Reading a nanobody interface on a bacterial OB-fold protein

A glutamate on a helix, its negative charge set beside a patch of leucine, alanine, valine and isoleucine, marks this site on an OB-fold domain-containing protein from Domibacillus. The binder is a nanobody. Every structure and outcome here is a computed estimate, plausible perhaps, but not measured.

Target sequence: MKKWIAAAAAAIVLSACSAEEEMVQSTFSEGTESIIEEPSEEELAEQMKEEAVPAKFTELNADEPPVGKKVAATGRVTEVIEPGLTGSFSLQAPDGTYVIMNATQTEVEINESVTVYGTVAVEKAKDGTPAINAVIVEK

Starting nanobody: QLQLVESGGGLVQAGGSLRLSCTASGSSLYMGWFRQGPGKEREFVAVIHVIDGTTYYVDSVKGRFTISRDNAKNTLYLQMNSLKSEDTAVYYCAASRLSPMYFLNWGKGTRVTVSS

This is the structural model for those sequences.
Amino acid sequence: MKKWIAAAAAAIVLSACSAEEEMVQSTFSEGTESIIEEPSEEELAEQMKEEAVPAKFTELNADEPPVGKKVAATGRVTEVIEPGLTGSFSLQAPDGTYVIMNATQTEVEINESVTVYGTVAVEKAKDGTPAINAVIVEK
Amino acid sequence: QLQLVESGGGLVQAGGSLRLSCTASGSSLYMGWFRQGPGKEREFVAVIHVIDGTTYYVDSVKGRFTISRDNAKNTLYLQMNSLKSEDTAVYYCAASRLSPMYFLNWGKGTRVTVSS
């Protein structure tokens, strides 16, 4: 089955909601066939790791966190808040604690040391803790 | 591999309703529905951000179709109301694990036929 990709290659991922909606519609409605091979999951994962910058607790804990910014955080799992496929956990990093919304196929356990890669979440956790939507979890 | 299994397609009269389901074997960042009508290219229908619930729709289905997700069952739904003959297509469930620009995981599709 042919995979859908952004033919324009200039697809903007972190745009405002209305801009993202128009880009998604335009990209998919063109029904494009790329001359260039579609990126693999491994290539997309490598791109995320290359583009992510180390998370900074003071930045993500601010009143207006940089929603959608690609970040990486390394720390110890201190709590599994919600187990399962769309679960969440607390990650204690040297500069602070983050809540990780786990959008990966990798489950974690308390006391594991992990590195997560993802984007700054739209909403902080209910208790105000900064949140990251993780698409990669490495142990 | 993330596996996606669609169900709920069938024959329905114009003006009718149908609900499609898609069960996923794992987590992803976005899940969505695409469709391919007879002799047409595959087109976007609707997508939902798995974590924050934000949805996007192609203009031709706004107000008629609703995408939703059940976290406990890891199941994506497409509620299709006020169906028209132009909605006739094979509907595909798709997921984007790492980037909202690339949907690399696809189901086999479920056929929806809207008769007059």
């Amino acid at each position: 089955m042919k995979k859908w990709i952004a033919a324009a290659a200039a697809a903007i991922v972190l745009s405002a909601c209305s801009a993202e909606e128009e880009m998604v519609q335009s990209t998919f409605s063109e029904g494009t066939e790329s001359i260039i091979e579609e990126p693999s999951e491994e290539e997309l994962a490598e791109q995320m790791k290359e583009e992510a910058v180390p998370a900074k607790f003071t930045e993500l804990n601010a009143d207006e966190p940089p929603v959608g910014k690609k970040v990486a955080a390394t720390g110890r799992v201190t709590e599994v808040i919600e187990p399962g496929l769309t679960g969440s956990f607390s990650l204690q990093a040297p500069d602070g604690t983050y809540v990780i919304m786990n959008a990966t196929q990798t489950e974690v356990e308390i006391n594991e040391s992990v590195t997560v890669y993802g984007t700054v979440a739209v909403e902080k956790a209910k208790d105000g803790t900064p949140a990251i939507n993780a698409v990669i979890v490495e142990k | 591999q993330l596996q996606l299994v669609e169900s709920g397609g069938g024959l329905v009269q114009a003006g009718g309703s149908l609900r499609l389901s898609c069960t996923a074997s794992g987590s992803s960042l976005y899940m969505g529905w695409f469709r391919q009508g007879p002799g047409k290219e595959r087109e976007f229908v609707a997508v939902i951000h798995v974590i924050d619930g934000t949805t996007y729709y192609v203009d031709s289905v706004k107000g008629r179709f609703t995408i939703s997700r059940d976290n406990a069952k890891n199941t994506l739904y497409l509620q299709m109301n006020s169906l028209k003959s132009e909605d006739t297509a094979v509907y595909y469930c798709a997921a984007s694990r790492l980037s909202p620009m690339y949907f690399l995981n696809w189901g086999k599709g479920t056929r929806v036929t809207v008769s007059s």

Numbering runs sequentially along each chain, not by an antibody scheme. Each trial alters the template, the best design so far, which is initially the starting nanobody.

What does Ile51Asn do, replacing an isoleucine that rests against the target's Met101 and Asn133? The variant ranks worse and has no reliable pose. Asparagine probably gives up nonpolar contact with the methionine.

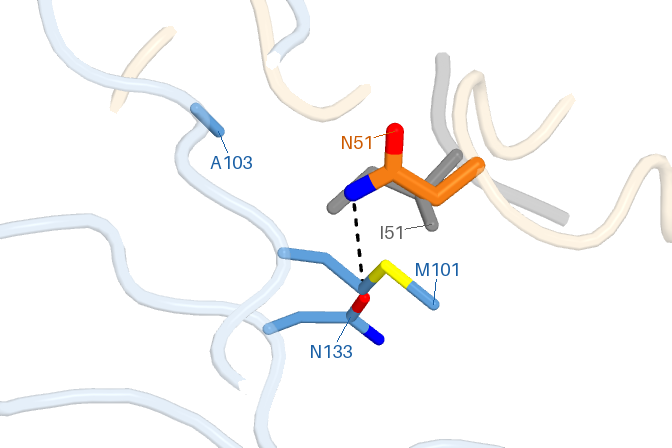
Ile51Asn is shown with the old side chain gray, the new one orange, and target Met101, Ala103 and Asn133 blue. Here and below, any dashes link polar atoms that lie close in one sampled model; the text follows the consensus of the predictions, so the two can differ.

How do Gly26Tyr and Leu104Met fare together, where the glycine grazes target Leu85 and Gln105 and the leucine meets target Lys3 and Glu41? They are predicted to destabilize the complex. The new contacts are uncertain, and neither swap can be blamed alone.

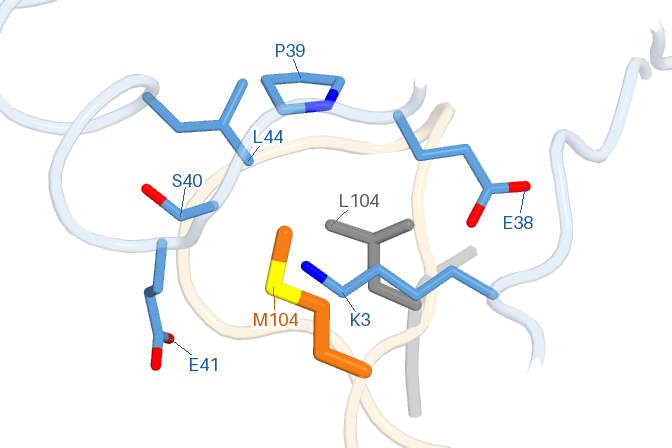
Leu104Met appears with target Lys3, Glu38, Glu41 and Leu44.

The binder's His49 only brushes target Asn133, so what follows from His49Leu? It ranks worse, with no dependable placement on the target. So slight an original contact does not explain the result.

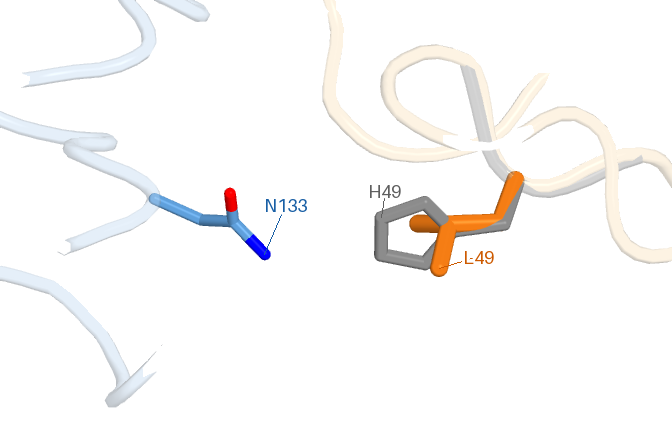
His49Leu is laid onto the template's pose beside target Asn133.

What about Gly26Asn with Met101Val, where the glycine skims target Leu85 and Gln105 and the binder's methionine skims target Trp4, Ile5 and Ala6? This pair ranks worse than the template. Its pose is unresolved, leaving the cause and each swap's share unknown.

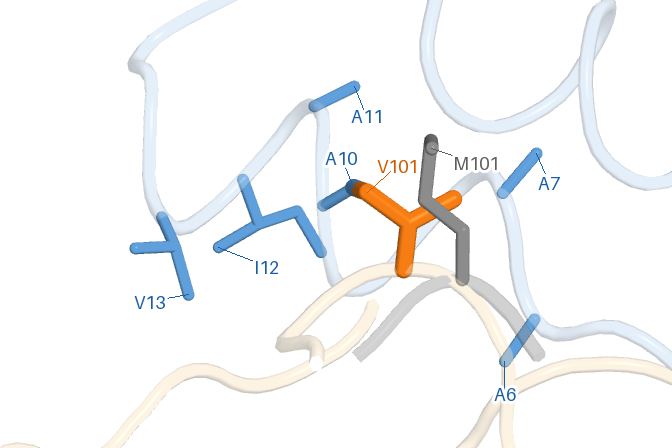
Met101Val is drawn with target Ala6, Ala10 and Val13.

How does His49Ser fare, putting a small polar group in place of the ring near target Asn133? It is predicted to destabilize the complex and yields no trustworthy pose. Since leucine and serine both fall short, the histidine ring may help shape the binder's own loop.

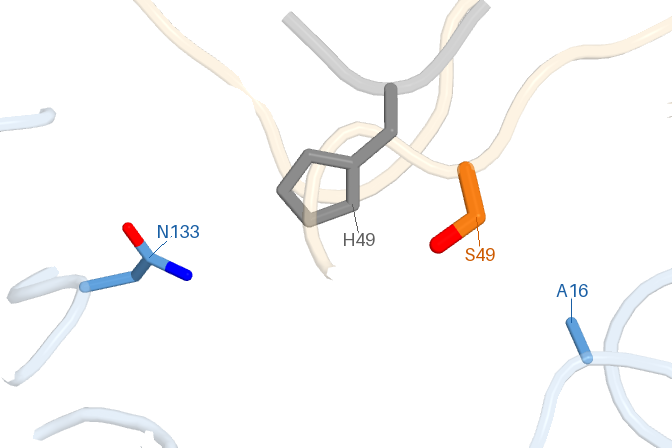
His49Ser is shown with target Ala16 and Asn133.

What happens with Leu98Gly and Tyr102Phe? The leucine lies against target Glu41, Leu44, Ala45, Val135 and Ile136, and the tyrosine against target Ile5, Pro39 and Leu44. The variant ranks worse and cannot be placed with confidence. Glycine probably leaves the nonpolar patch uncovered, though the lost tyrosine hydroxyl may also matter.

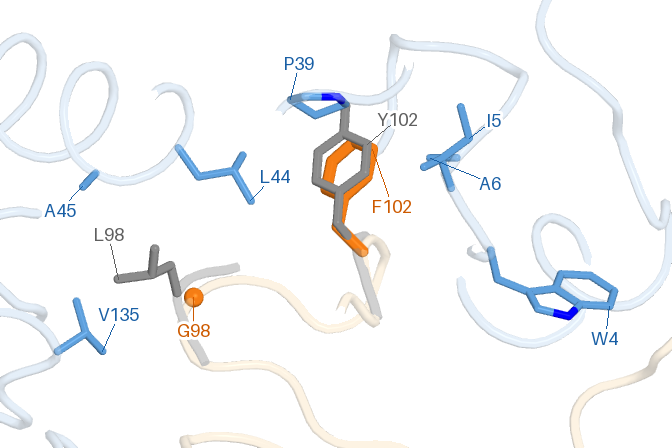
Leu98Gly and Tyr102Phe are overlaid on the template's pose with target Ile5, Pro39, Leu44, Ala45 and Val135.

What does Leu98Phe do at that same patch between the target's helix and strand? It is predicted to stabilize the complex and becomes the template. Phenylalanine touches the same residues, and its broader ring probably fills the space more fully. As the pose shifts, binder Arg97 gains a hydrogen bond to the target's Val135 backbone. Binder Ser27 loses its bond to target Thr104, and binder Arg42 and Trp106 leave target Met1.

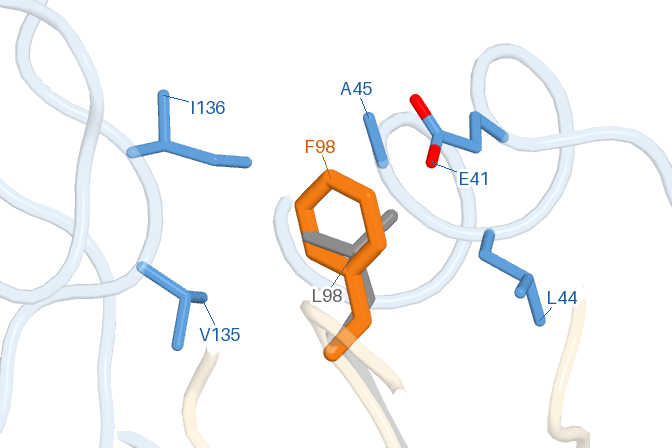
Leu98Phe appears among target Glu41, Leu44, Ala45, Val135 and Ile136.

How do Asp52Glu and Pro100Trp fare, when the aspartate touches target Val122 and the proline now hardly reaches target Ala8? The pair ranks better, and both swaps carry forward. Glu52 keeps the contact and adds hydrogen bonds to the target's Val122 backbone and Asn133, while Trp100 lies on target Ala9, Ala10 and Ala11. The pose moves, and binder Arg97 loses its backbone bond. Longer reach and added nonpolar surface may both help, but this trial cannot separate them.

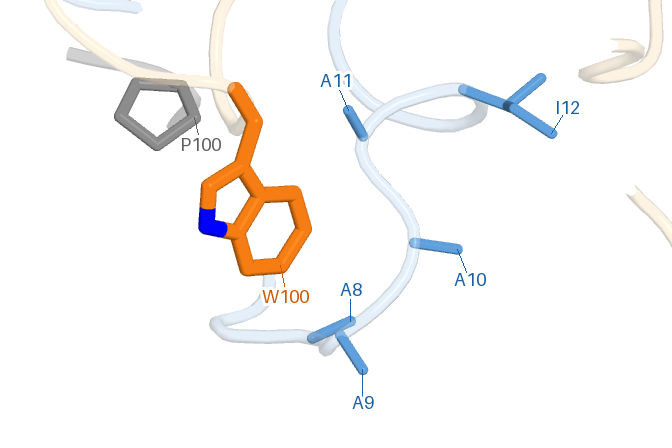
Pro100Trp is drawn with target residues Ala8 through Ile12.

What comes of Ser28Ile with Glu52Leu, replacing a serine that grazes target Ala103 and the glutamate bonded to target Val122 and Asn133? The design ranks far worse, with no credible pose. Leucine's side chain cannot make those hydrogen bonds, a likely cost, although the isoleucine could contribute.

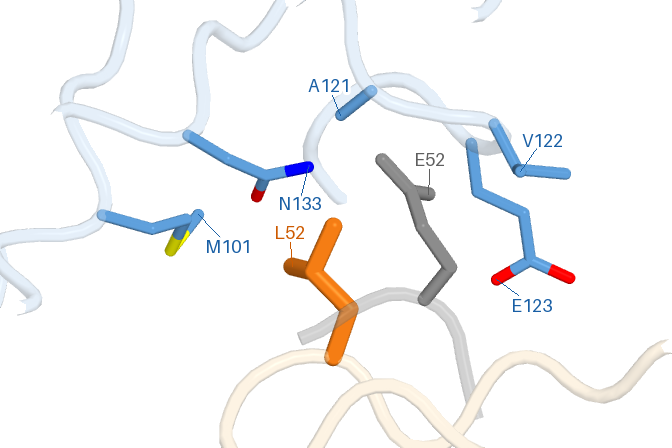
Glu52Leu is shown with target Met101, Val122 and Asn133.

Binder Leu29 sits against target Val135, so how does Leu29Phe fare? It is predicted to destabilize the complex greatly. No reliable pose emerges, but the ring may be too bulky for the space leucine occupies.

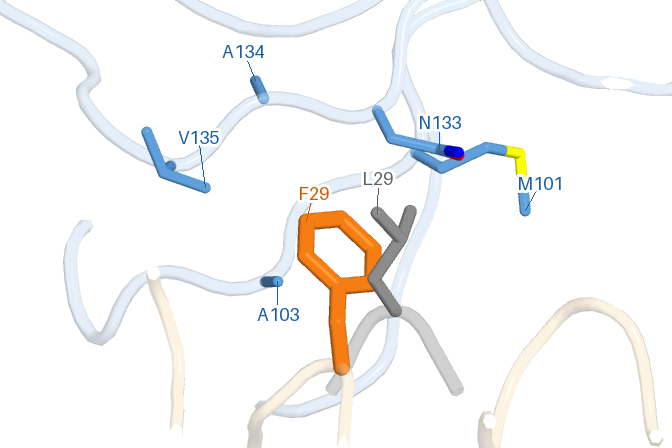
Leu29Phe appears with target Met101, Ala103 and Val135.

What does Gly26Leu do alone, at a glycine now just skirting target Leu85? It ranks about the same, so the template stays. In a shifted pose, the leucine meets target Gln105, and binder Trp100 trades target Ala11 for Met23. The added contact may be too peripheral to matter.

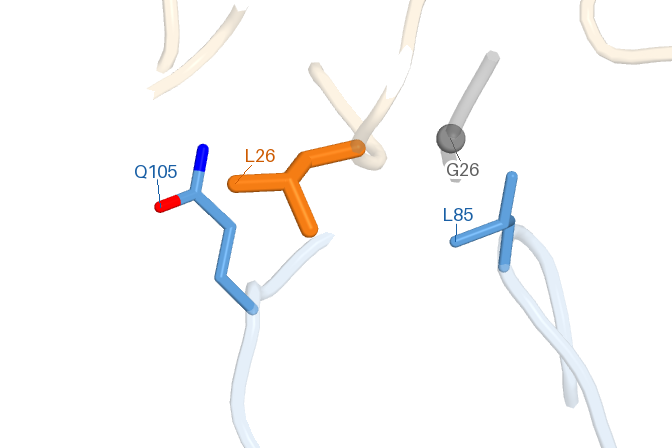
Gly26Leu is drawn with target Leu85 and Gln105.

What follows from Phe98Asn, replacing the ring that covers the patch around target Leu44 and Val135? The variant ranks far worse, and its placement is uncertain. A small polar amide is probably a poor partner for this mostly nonpolar surface.

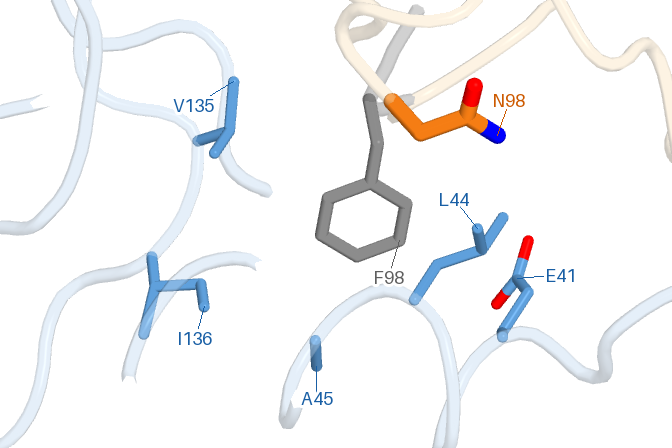
Phe98Asn is laid onto the template's pose with target Glu41, Leu44, Ala45, Val135 and Ile136.

How does Arg97Tyr fare, where the arginine forms a salt bridge with target Glu41? The swap is predicted to destabilize the complex severely, leaving no dependable pose. Neutral tyrosine cannot pair charges with glutamate, which likely accounts for the drop.

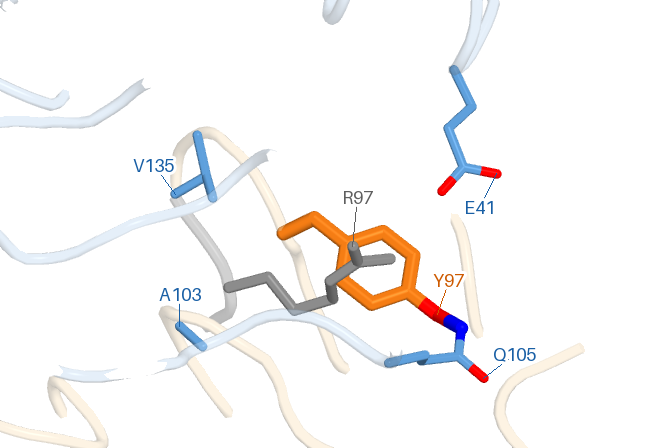
Arg97Tyr is shown with target Glu41, Gln105 and Val135.

What does Ile51His do, with the isoleucine still against target Met101 and Asn133? It ranks better and joins the template. Histidine contacts target Thr86, Met101, Asn102 and Ala103 and hydrogen bonds to the Asn102 backbone, suggesting that the site suits a ring able to both pack and bond. The pose shifts too. Binder Ser27 and Asn71 settle against target Thr86, and Ser27 gains a backbone-to-backbone bond with target Thr104. Target Leu85 loses its bond to Ser27 and its contact with binder Asn74.

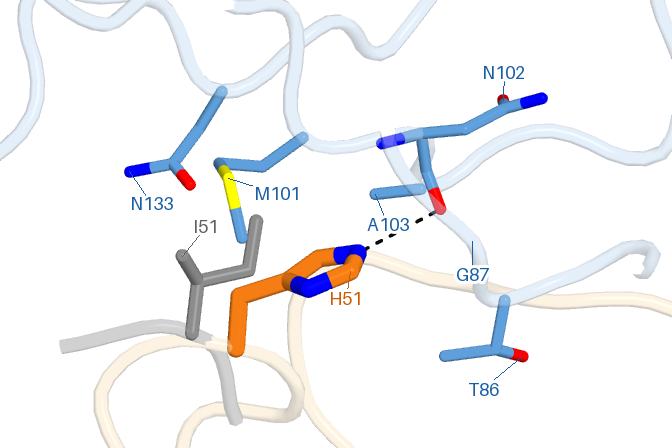
Ile51His appears with target Thr86, Met101, Asn102 and Ala103.

What happens when His51Thr replaces that ring, bonded to target Asn102, with a short side chain bearing a hydroxyl? The result ranks far worse. Threonine retains target Met101 and Ala103 and bonds to target Asn133, but loses Thr86 and Asn102. It seems too short to span the site.

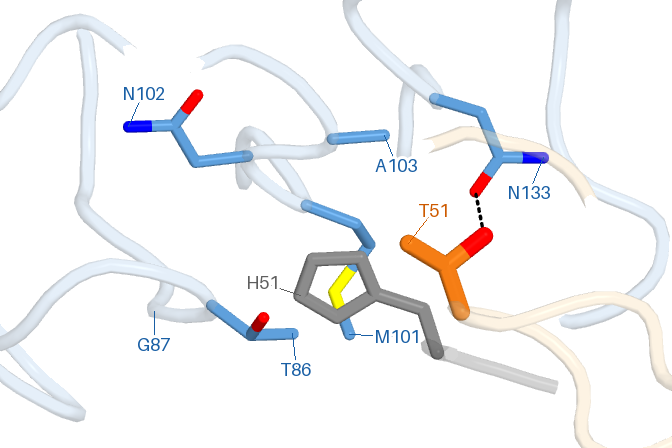
His51Thr is drawn with target Thr86, Met101, Asn102 and Asn133.

How does Ser27Tyr fare, where the serine touches target Ala103 and hydrogen bonds to target Thr86 and the backbones of Asn102 and Thr104? It is predicted to destabilize the complex sharply. Tyrosine leans on target Leu85 and Thr86 but makes none of those bonds. Binder Asn71 and Asn74 lose their contacts with Thr86, although binder Trp100 gains target Ala9. The large ring probably pries apart a close polar network.

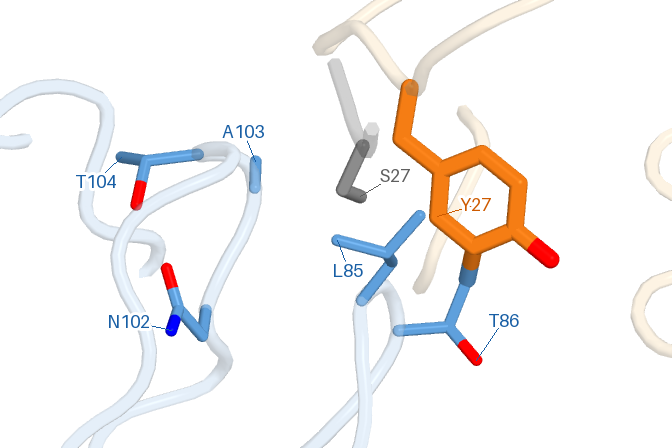
Ser27Tyr is shown with target Leu85, Thr86, Asn102 and Thr104.

The best design overall carries Ile51His, Asp52Glu, Leu98Phe and Pro100Trp. It ranks far better than the start, and its interface is predicted with moderate confidence.

Final nanobody: QLQLVESGGGLVQAGGSLRLSCTASGSSLYMGWFRQGPGKEREFVAVIHVHEGTTYYVDSVKGRFTISRDNAKNTLYLQMNSLKSEDTAVYYCAASRFSWMYFLNWGKGTRVTVSS

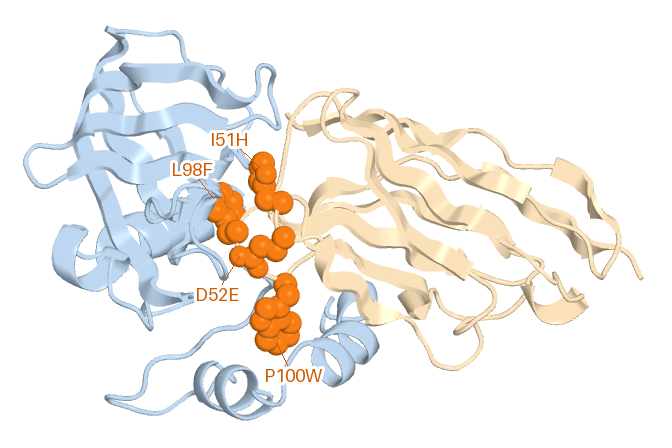
The whole complex shows the target pale blue, the binder pale orange, and side chains that differ from the start as orange spheres.

Against this target, the predictions favor a large nonpolar ring at binder position 98, covering target Leu44, Ala45, Val135 and Ile136, beside an arginine at 97 paired with target Glu41. They favor histidine at 51 and a small serine at 27, both bonding to the target's Asn102 backbone. Glutamate at 52 and tryptophan at 100 are supported only as a pair, with the tryptophan ending up against target Leu14.

The predictions also favor keeping binder Leu29 and His49, while leucine at 26 adds nothing. They argue against bulky rings at 27 or 29, short polar side chains at 51 or 98, and losing the charge at 97.